The target was a DUF551 domain-containing protein from Bacteroidota.

Target sequence: MDWTNIKTKLPSKSGVYLVSASKPLSNGRFVFSYVAYYDKENNRWHKYDPFSDSDIKSETIDTVIGWIETLPTFLG

Starting antibody Fv, with heavy (HC) and light (LC) chains each numbered sequentially: VH: QVKLVQSGAEVKKPGASVKVSCKASGYTEEEEGFAWVRQAPGQGLEWIGEIFPDEGKTNYAQKFQGRATMTADTSTSTVYMELSSLRSEDTAVYYCARYDFTTFAMDVWGQGTTVTVSS VL: DIQMTQSPSSLSASVGDRVTITCQASQDVRIHLNWYQQKPGKAPKLLIYYAKYLHSGVPSRFSGSGSGTDYTFTISSLQPEDIATYYCQQDYGFTSTFGGGTKVEIK

All structures and binding effects described here were computed, not measured.

Mutant 1 was LC Y92D, replacing a tyrosine that grazed target Asn43. The predicted complex appeared more stable than that of the parent, the best design so far. Asp92 held no steady contact, though its charge may have suited the lysines and arginines of this face. The substitution was kept.

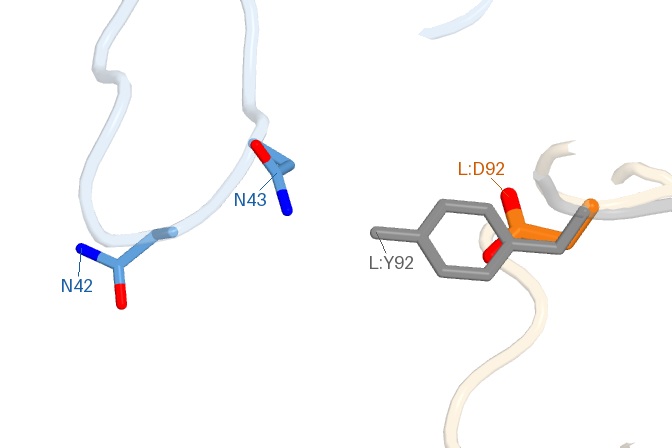
LC Y92D beside target Asn42 and Asn43, with the old side chain gray, the new one orange and the target blue. In every panel, a dashed line is a polar contact in that particular model; a bond that most other predictions lack is treated as absent in the text.

Mutant 2 combined HC D54E+T58A+T103D with LC H55Q. Of the old residues, only HC Thr103 touched the target, at Arg29. Predicted affinity improved over the parent. HC Asp103 formed a salt bridge with Arg29 and LC Gln55 brushed it, while HC Glu54 and Ala58 stayed clear. The charge pair was a plausible cause, though not isolated. All four were carried forward.

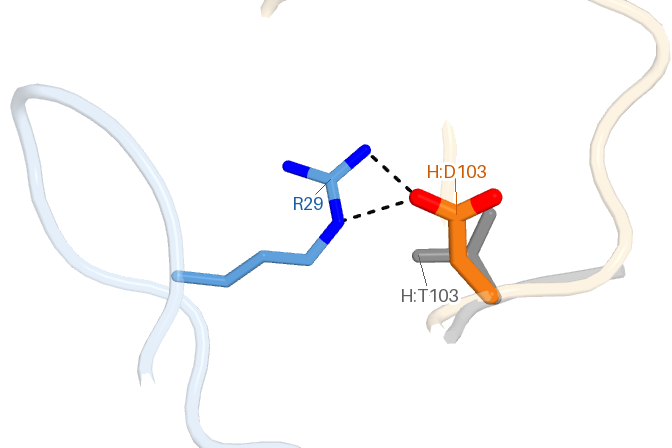
HC T103D and target Arg29.

Mutant 3 was HC K57R with LC Y49W+Q55I+G93D. HC Lys57 had rested against target Thr8. LC Tyr49 had contacted Pro24 and hydrogen-bonded to Arg29, LC Gln55 had grazed Arg29, and LC Gly93 had made a backbone hydrogen bond to Lys7. Against the parent, it was predicted to be far worse. No reliable bound structure emerged, so the cause could not be traced, and the parent stayed.

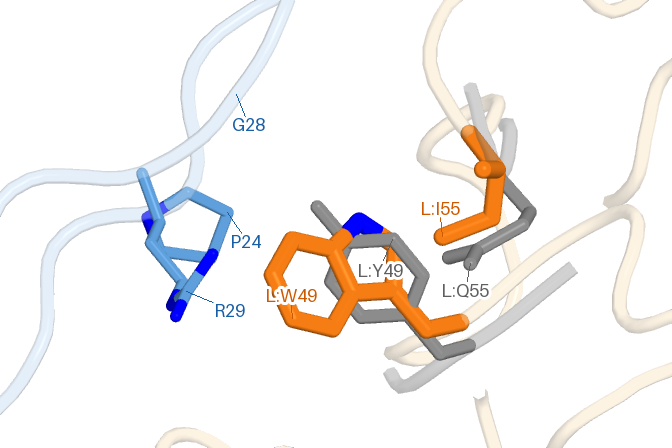
LC Y49W+Q55I near target Pro24, Gly28 and Arg29.

Mutant 4 paired HC F52Y+F104T with LC H32Q+Y50F. HC Phe52 had covered target Asn5, Lys7 and Thr8, and HC Phe104 had covered Asn5, Ile6, Lys7 and Ile65. LC His32 had hydrogen-bonded to the Asp62 backbone, and LC Tyr50 had lain against Pro24 and Thr63. The modelled complex appeared far less stable than the parent's. Its binding mode was uncertain; disturbing so many contact residues together may have been too much. The set was dropped.

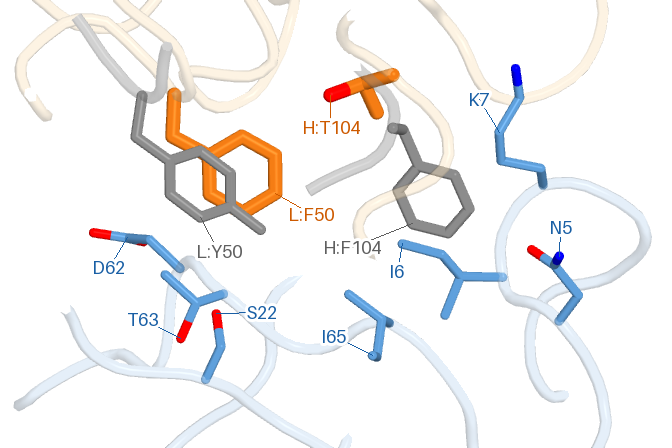
LC Y50F and HC F104T with target Asn5, Ile6, Lys7, Asp62, Thr63 and Ile65.

Mutant 5 carried HC F101I+D103T and LC H32W+G93L. HC Phe101 had contacted target Asn5 and HC Asp103 had paired with Arg29, while LC His32 and Gly93 had bonded to Asp62 and Lys7, respectively. Predicted affinity declined. HC Ile101 grazed Ile65, Thr103 merely leaned on Arg29, LC Trp32 met Ile6, and Leu93 kept the backbone bond while reaching Asn43. The added packing apparently did not repay the lost salt bridge and Asp62 bond. None was kept.

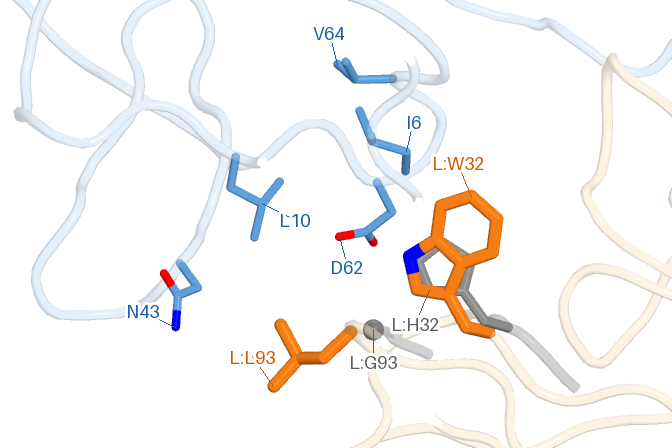
LC H32W+G93L near target Ile6, Leu10, Asn43 and Asp62.

Mutant 6, LC F94G, removed a ring lying along target Lys7, Thr8, Lys9 and Leu10. It came out far worse than the parent in the prediction. Gly94 made no lasting contact, and LC Asp91 lost its backbone bond to Lys7. New links from HC Glu50 to Lys7 and LC Tyr50 to Ser22 did not compensate, suggesting that the ring anchored this loop. Phe94 stayed.

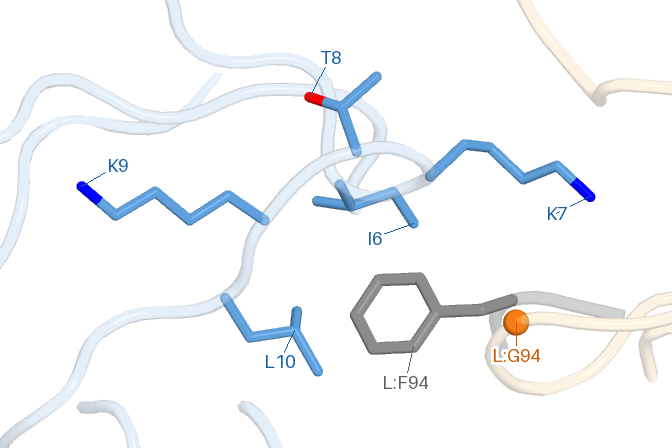
LC F94G along the target loop from Ile6 to Leu10.

Mutant 7 was HC D103M with LC Y49H+D92T+F94I. HC Asp103 and LC Tyr49 had held target Arg29, the tyrosine also meeting Pro24. LC Asp92 had grazed Lys7, and LC Phe94 had spanned Lys7 to Leu10. The computed complex appeared less stable than the parent's. Met103 only brushed Arg29, His49 and Thr92 were disengaged, and Ile94 reached only Lys7. HC Phe104 also slipped off Asn5 and Lys7. Losses at both Arg29 and the loop probably outweighed small gains elsewhere, and the mutant was discarded.

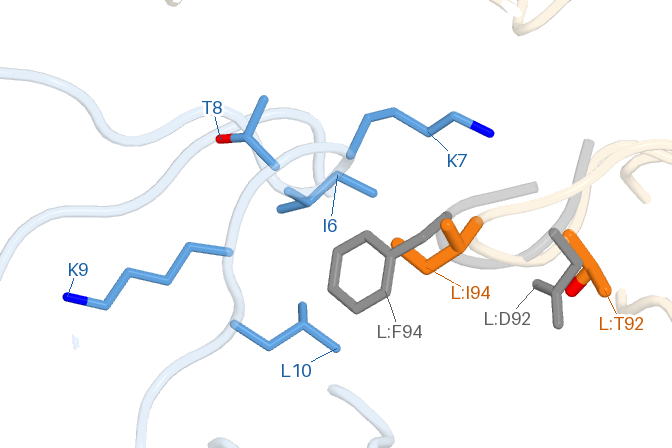
LC D92T+F94I beside target residues Ile6 to Leu10.

Mutant 8 joined HC E29I+E32Q+F101T to LC D92Y. The glutamates had been out of contact, HC Phe101 had touched target Asn5, and LC Asp92 had skimmed Lys7. Predicted affinity was about unchanged. Thr101 grazed Ile65, Tyr92 grazed Lys7 and Asn43, and HC Glu55 gained a hydrogen bond to Asn5. Since restoring Tyr92 brought no net loss here, the effects may have offset one another. The parent was retained.

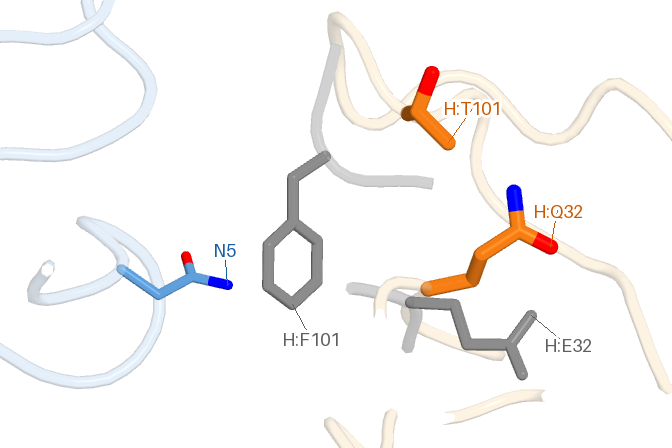
HC E32Q+F101T near target Asn5.

Mutant 9 was LC F94L alone, at the phenylalanine spanning target Lys7 to Leu10. The prediction placed it below the parent. Leu94 contacted only Lys7, although HC Asp100 settled against Arg29 and LC Tyr50 bonded to Ser22. Hydrophobicity alone seemed insufficient without the ring's reach and flat face. Leucine was not adopted.

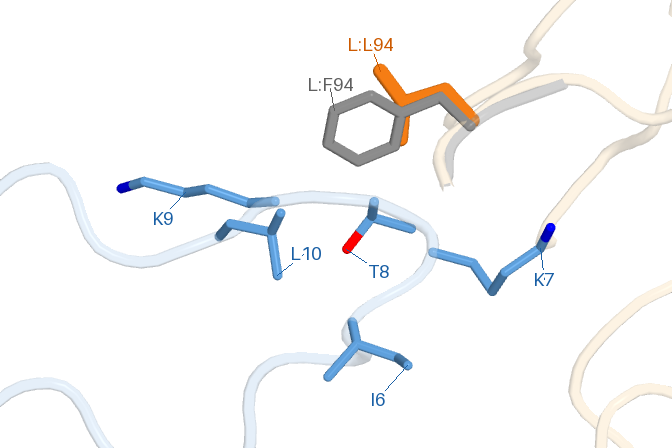
LC F94L against the target stretch from Ile6 to Leu10.

Mutant 10 was HC Y99K+F101E. Tyr99 had no steady partner, and Phe101 had rested on target Asn5. With this pair, the modelled complex appeared more stable than the parent's. Glu101 grazed Ile65, and Lys99 sat near the like-charged Lys7, so neither explained the gain directly. Added contacts from HC Asp100 to Arg29, LC His32 to Asp62 and LC Tyr50 to Ser22 hinted at a closer overall fit. This became the parent.

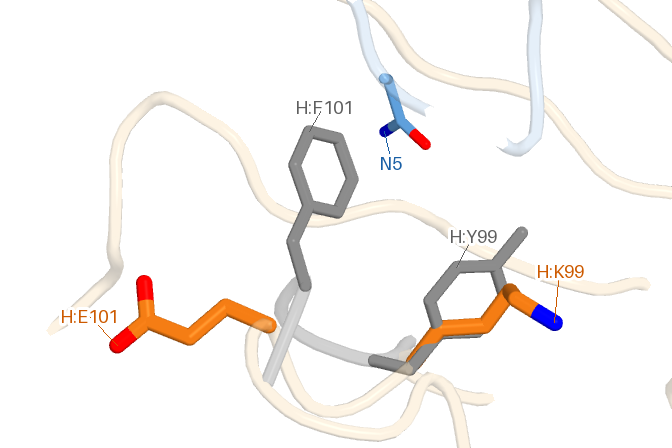
HC Y99K+F101E near target Asn5.

Mutant 11 was HC T28S+E31K+D100L+M106I. Only Asp100 had engaged the target, lying against Arg29 in a salt bridge. Computed affinity improved over the parent. Leu100 just skimmed Arg29, Lys31 brushed Trp3 and Asn5, and Ser28 and Ile106 stayed clear. The LC Tyr50 bond to Ser22 disappeared. The contacts did not account for the gain, though HC Asp103 may have been charge partner enough for Arg29. All four were kept.

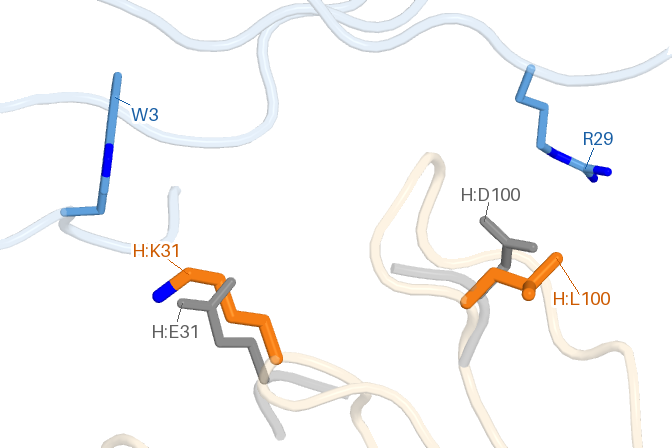
HC E31K+D100L with target Trp3 and Arg29.

Mutant 12, HC F104G, replaced the ring seated among target Asn5, Ile6, Lys7 and Ile65. It was predicted to be worse than the parent. Gly104 lost those contacts, while HC Glu55 and Glu101 bonded to Asn5 and LC Tyr50 to Ser22. These polar links apparently could not replace nonpolar packing, and Phe104 remained.

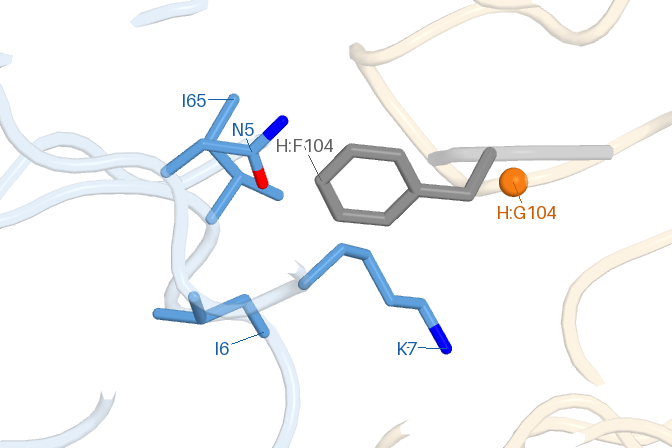
HC F104G among target Asn5, Ile6, Lys7 and Ile65.

Mutant 13 combined HC F104N with LC R30K+D91Q+F94Y. Both phenylalanines had held their usual sites on the target's Asn5 to Leu10 loop. LC Arg30 had lain against Arg44 and bonded to the Asn43 backbone, and LC Asp91 had held Lys7 by a salt bridge and a backbone bond. The predicted complex appeared far less stable than the parent's. Asn104 touched only Lys7, and Gln91 lost the salt bridge. Lys30 kept similar contacts, and Tyr94 still covered Lys7 to Lys9 while bonding to the Leu10 backbone. Positions 104 and 91 were therefore the likelier causes. The set was dropped.

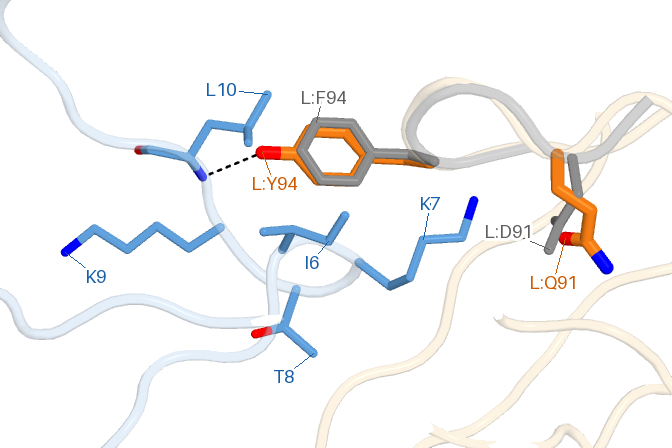
LC D91Q+F94Y beside target residues Ile6 to Leu10.

Mutant 14 was HC N59Q+E101L with LC D92Y+F94N. HC Asn59 had bonded to the backbone of target Lys7, HC Glu101 had grazed Ile65, LC Asp92 had grazed Lys7, and LC Phe94 had lined the loop. Predicted affinity fell below the parent's. Gln59 preserved the bond, Leu101 and Tyr92 made glancing contacts, and Asn94 only skimmed Lys7. HC Glu55 left Thr8, and LC Asp28 lost a salt bridge to Arg44. Losing the ring probably contributed, and the parent stood.

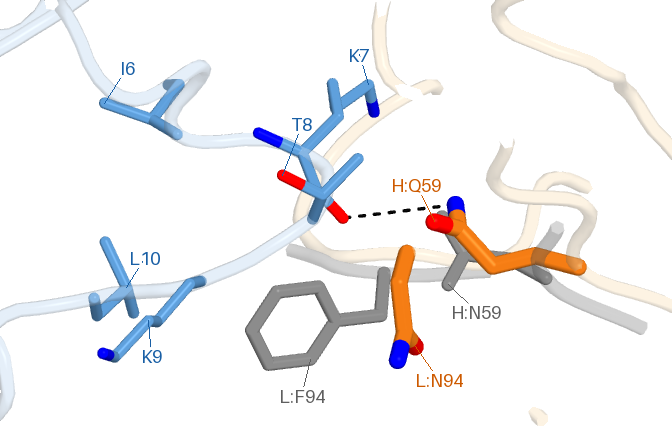
LC F94N and HC N59Q along target Ile6 to Leu10.

Mutant 15 carried HC E29I+L100D+I106M and LC V29I. Among the old residues, only HC Leu100 reached the target, lightly at Arg29. The computed result was worse than the parent. Asp100 regained its salt bridge and LC Tyr50 its Ser22 bond, while the other new residues made no steady contact. The contacts did not explain the decline, which may have reflected loop shape or internal packing. None was retained.

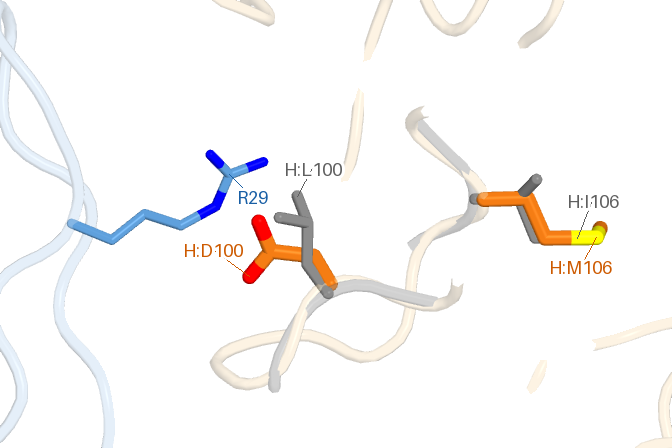
HC L100D+I106M and target Arg29.

Mutant 11 was the best design overall, predicted to be far better than the start and modelled with a confident interface. It carried HC T28S+E31K+D54E+T58A+Y99K+D100L+F101E+T103D+M106I and LC H55Q+Y92D.

Final sequence: VH: QVKLVQSGAEVKKPGASVKVSCKASGYSEEKEGFAWVRQAPGQGLEWIGEIFPEEGKANYAQKFQGRATMTADTSTSTVYMELSSLRSEDTAVYYCARKLETDFAIDVWGQGTTVTVSS VL: DIQMTQSPSSLSASVGDRVTITCQASQDVRIHLNWYQQKPGKAPKLLIYYAKYLQSGVPSRFSGSGSGTDYTFTISSLQPEDIATYYCQQDDGFTSTFGGGTKVEIK

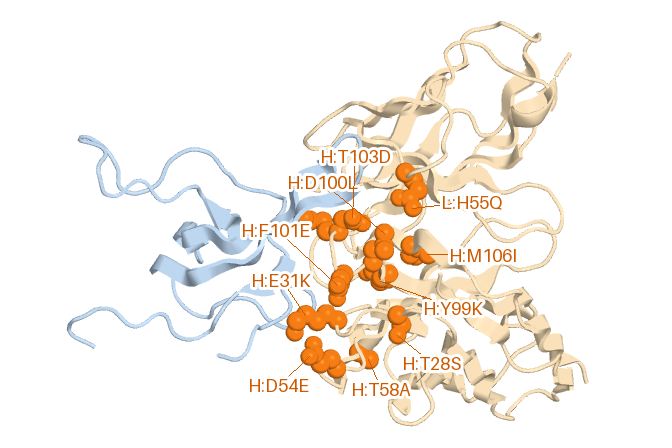
The final complex, with the target pale blue, the binder pale orange and side chains differing from the start as orange spheres.

The predictions favored broad aromatic side chains on the target's Asn5 to Leu10 loop. LC Phe94 and HC Phe104 had the clearest support, since single substitutions to smaller residues weakened predicted binding. HC Phe52 shared that loop, and Lys7 was held by the charge of LC Asp91 and by hydrogen bonds involving LC Asp91, LC Gly93 and HC Asn59.

At target Arg29, the favored designs offered an acid at HC 103 and hydrogen bonds from HC Thr102 and LC Gln55, although these were never tested singly. LC tyrosines 49, 50 and 53 covered Pro24, and LC His32 bonded to the Asp62 backbone. HC 101 did not need a ring, and a further acid at HC 100 was dispensable. The predictions argued against shrinking either anchoring phenylalanine, exchanging several established contact residues at once, or assuming that an extra salt bridge or hydrogen bond would repay lost packing.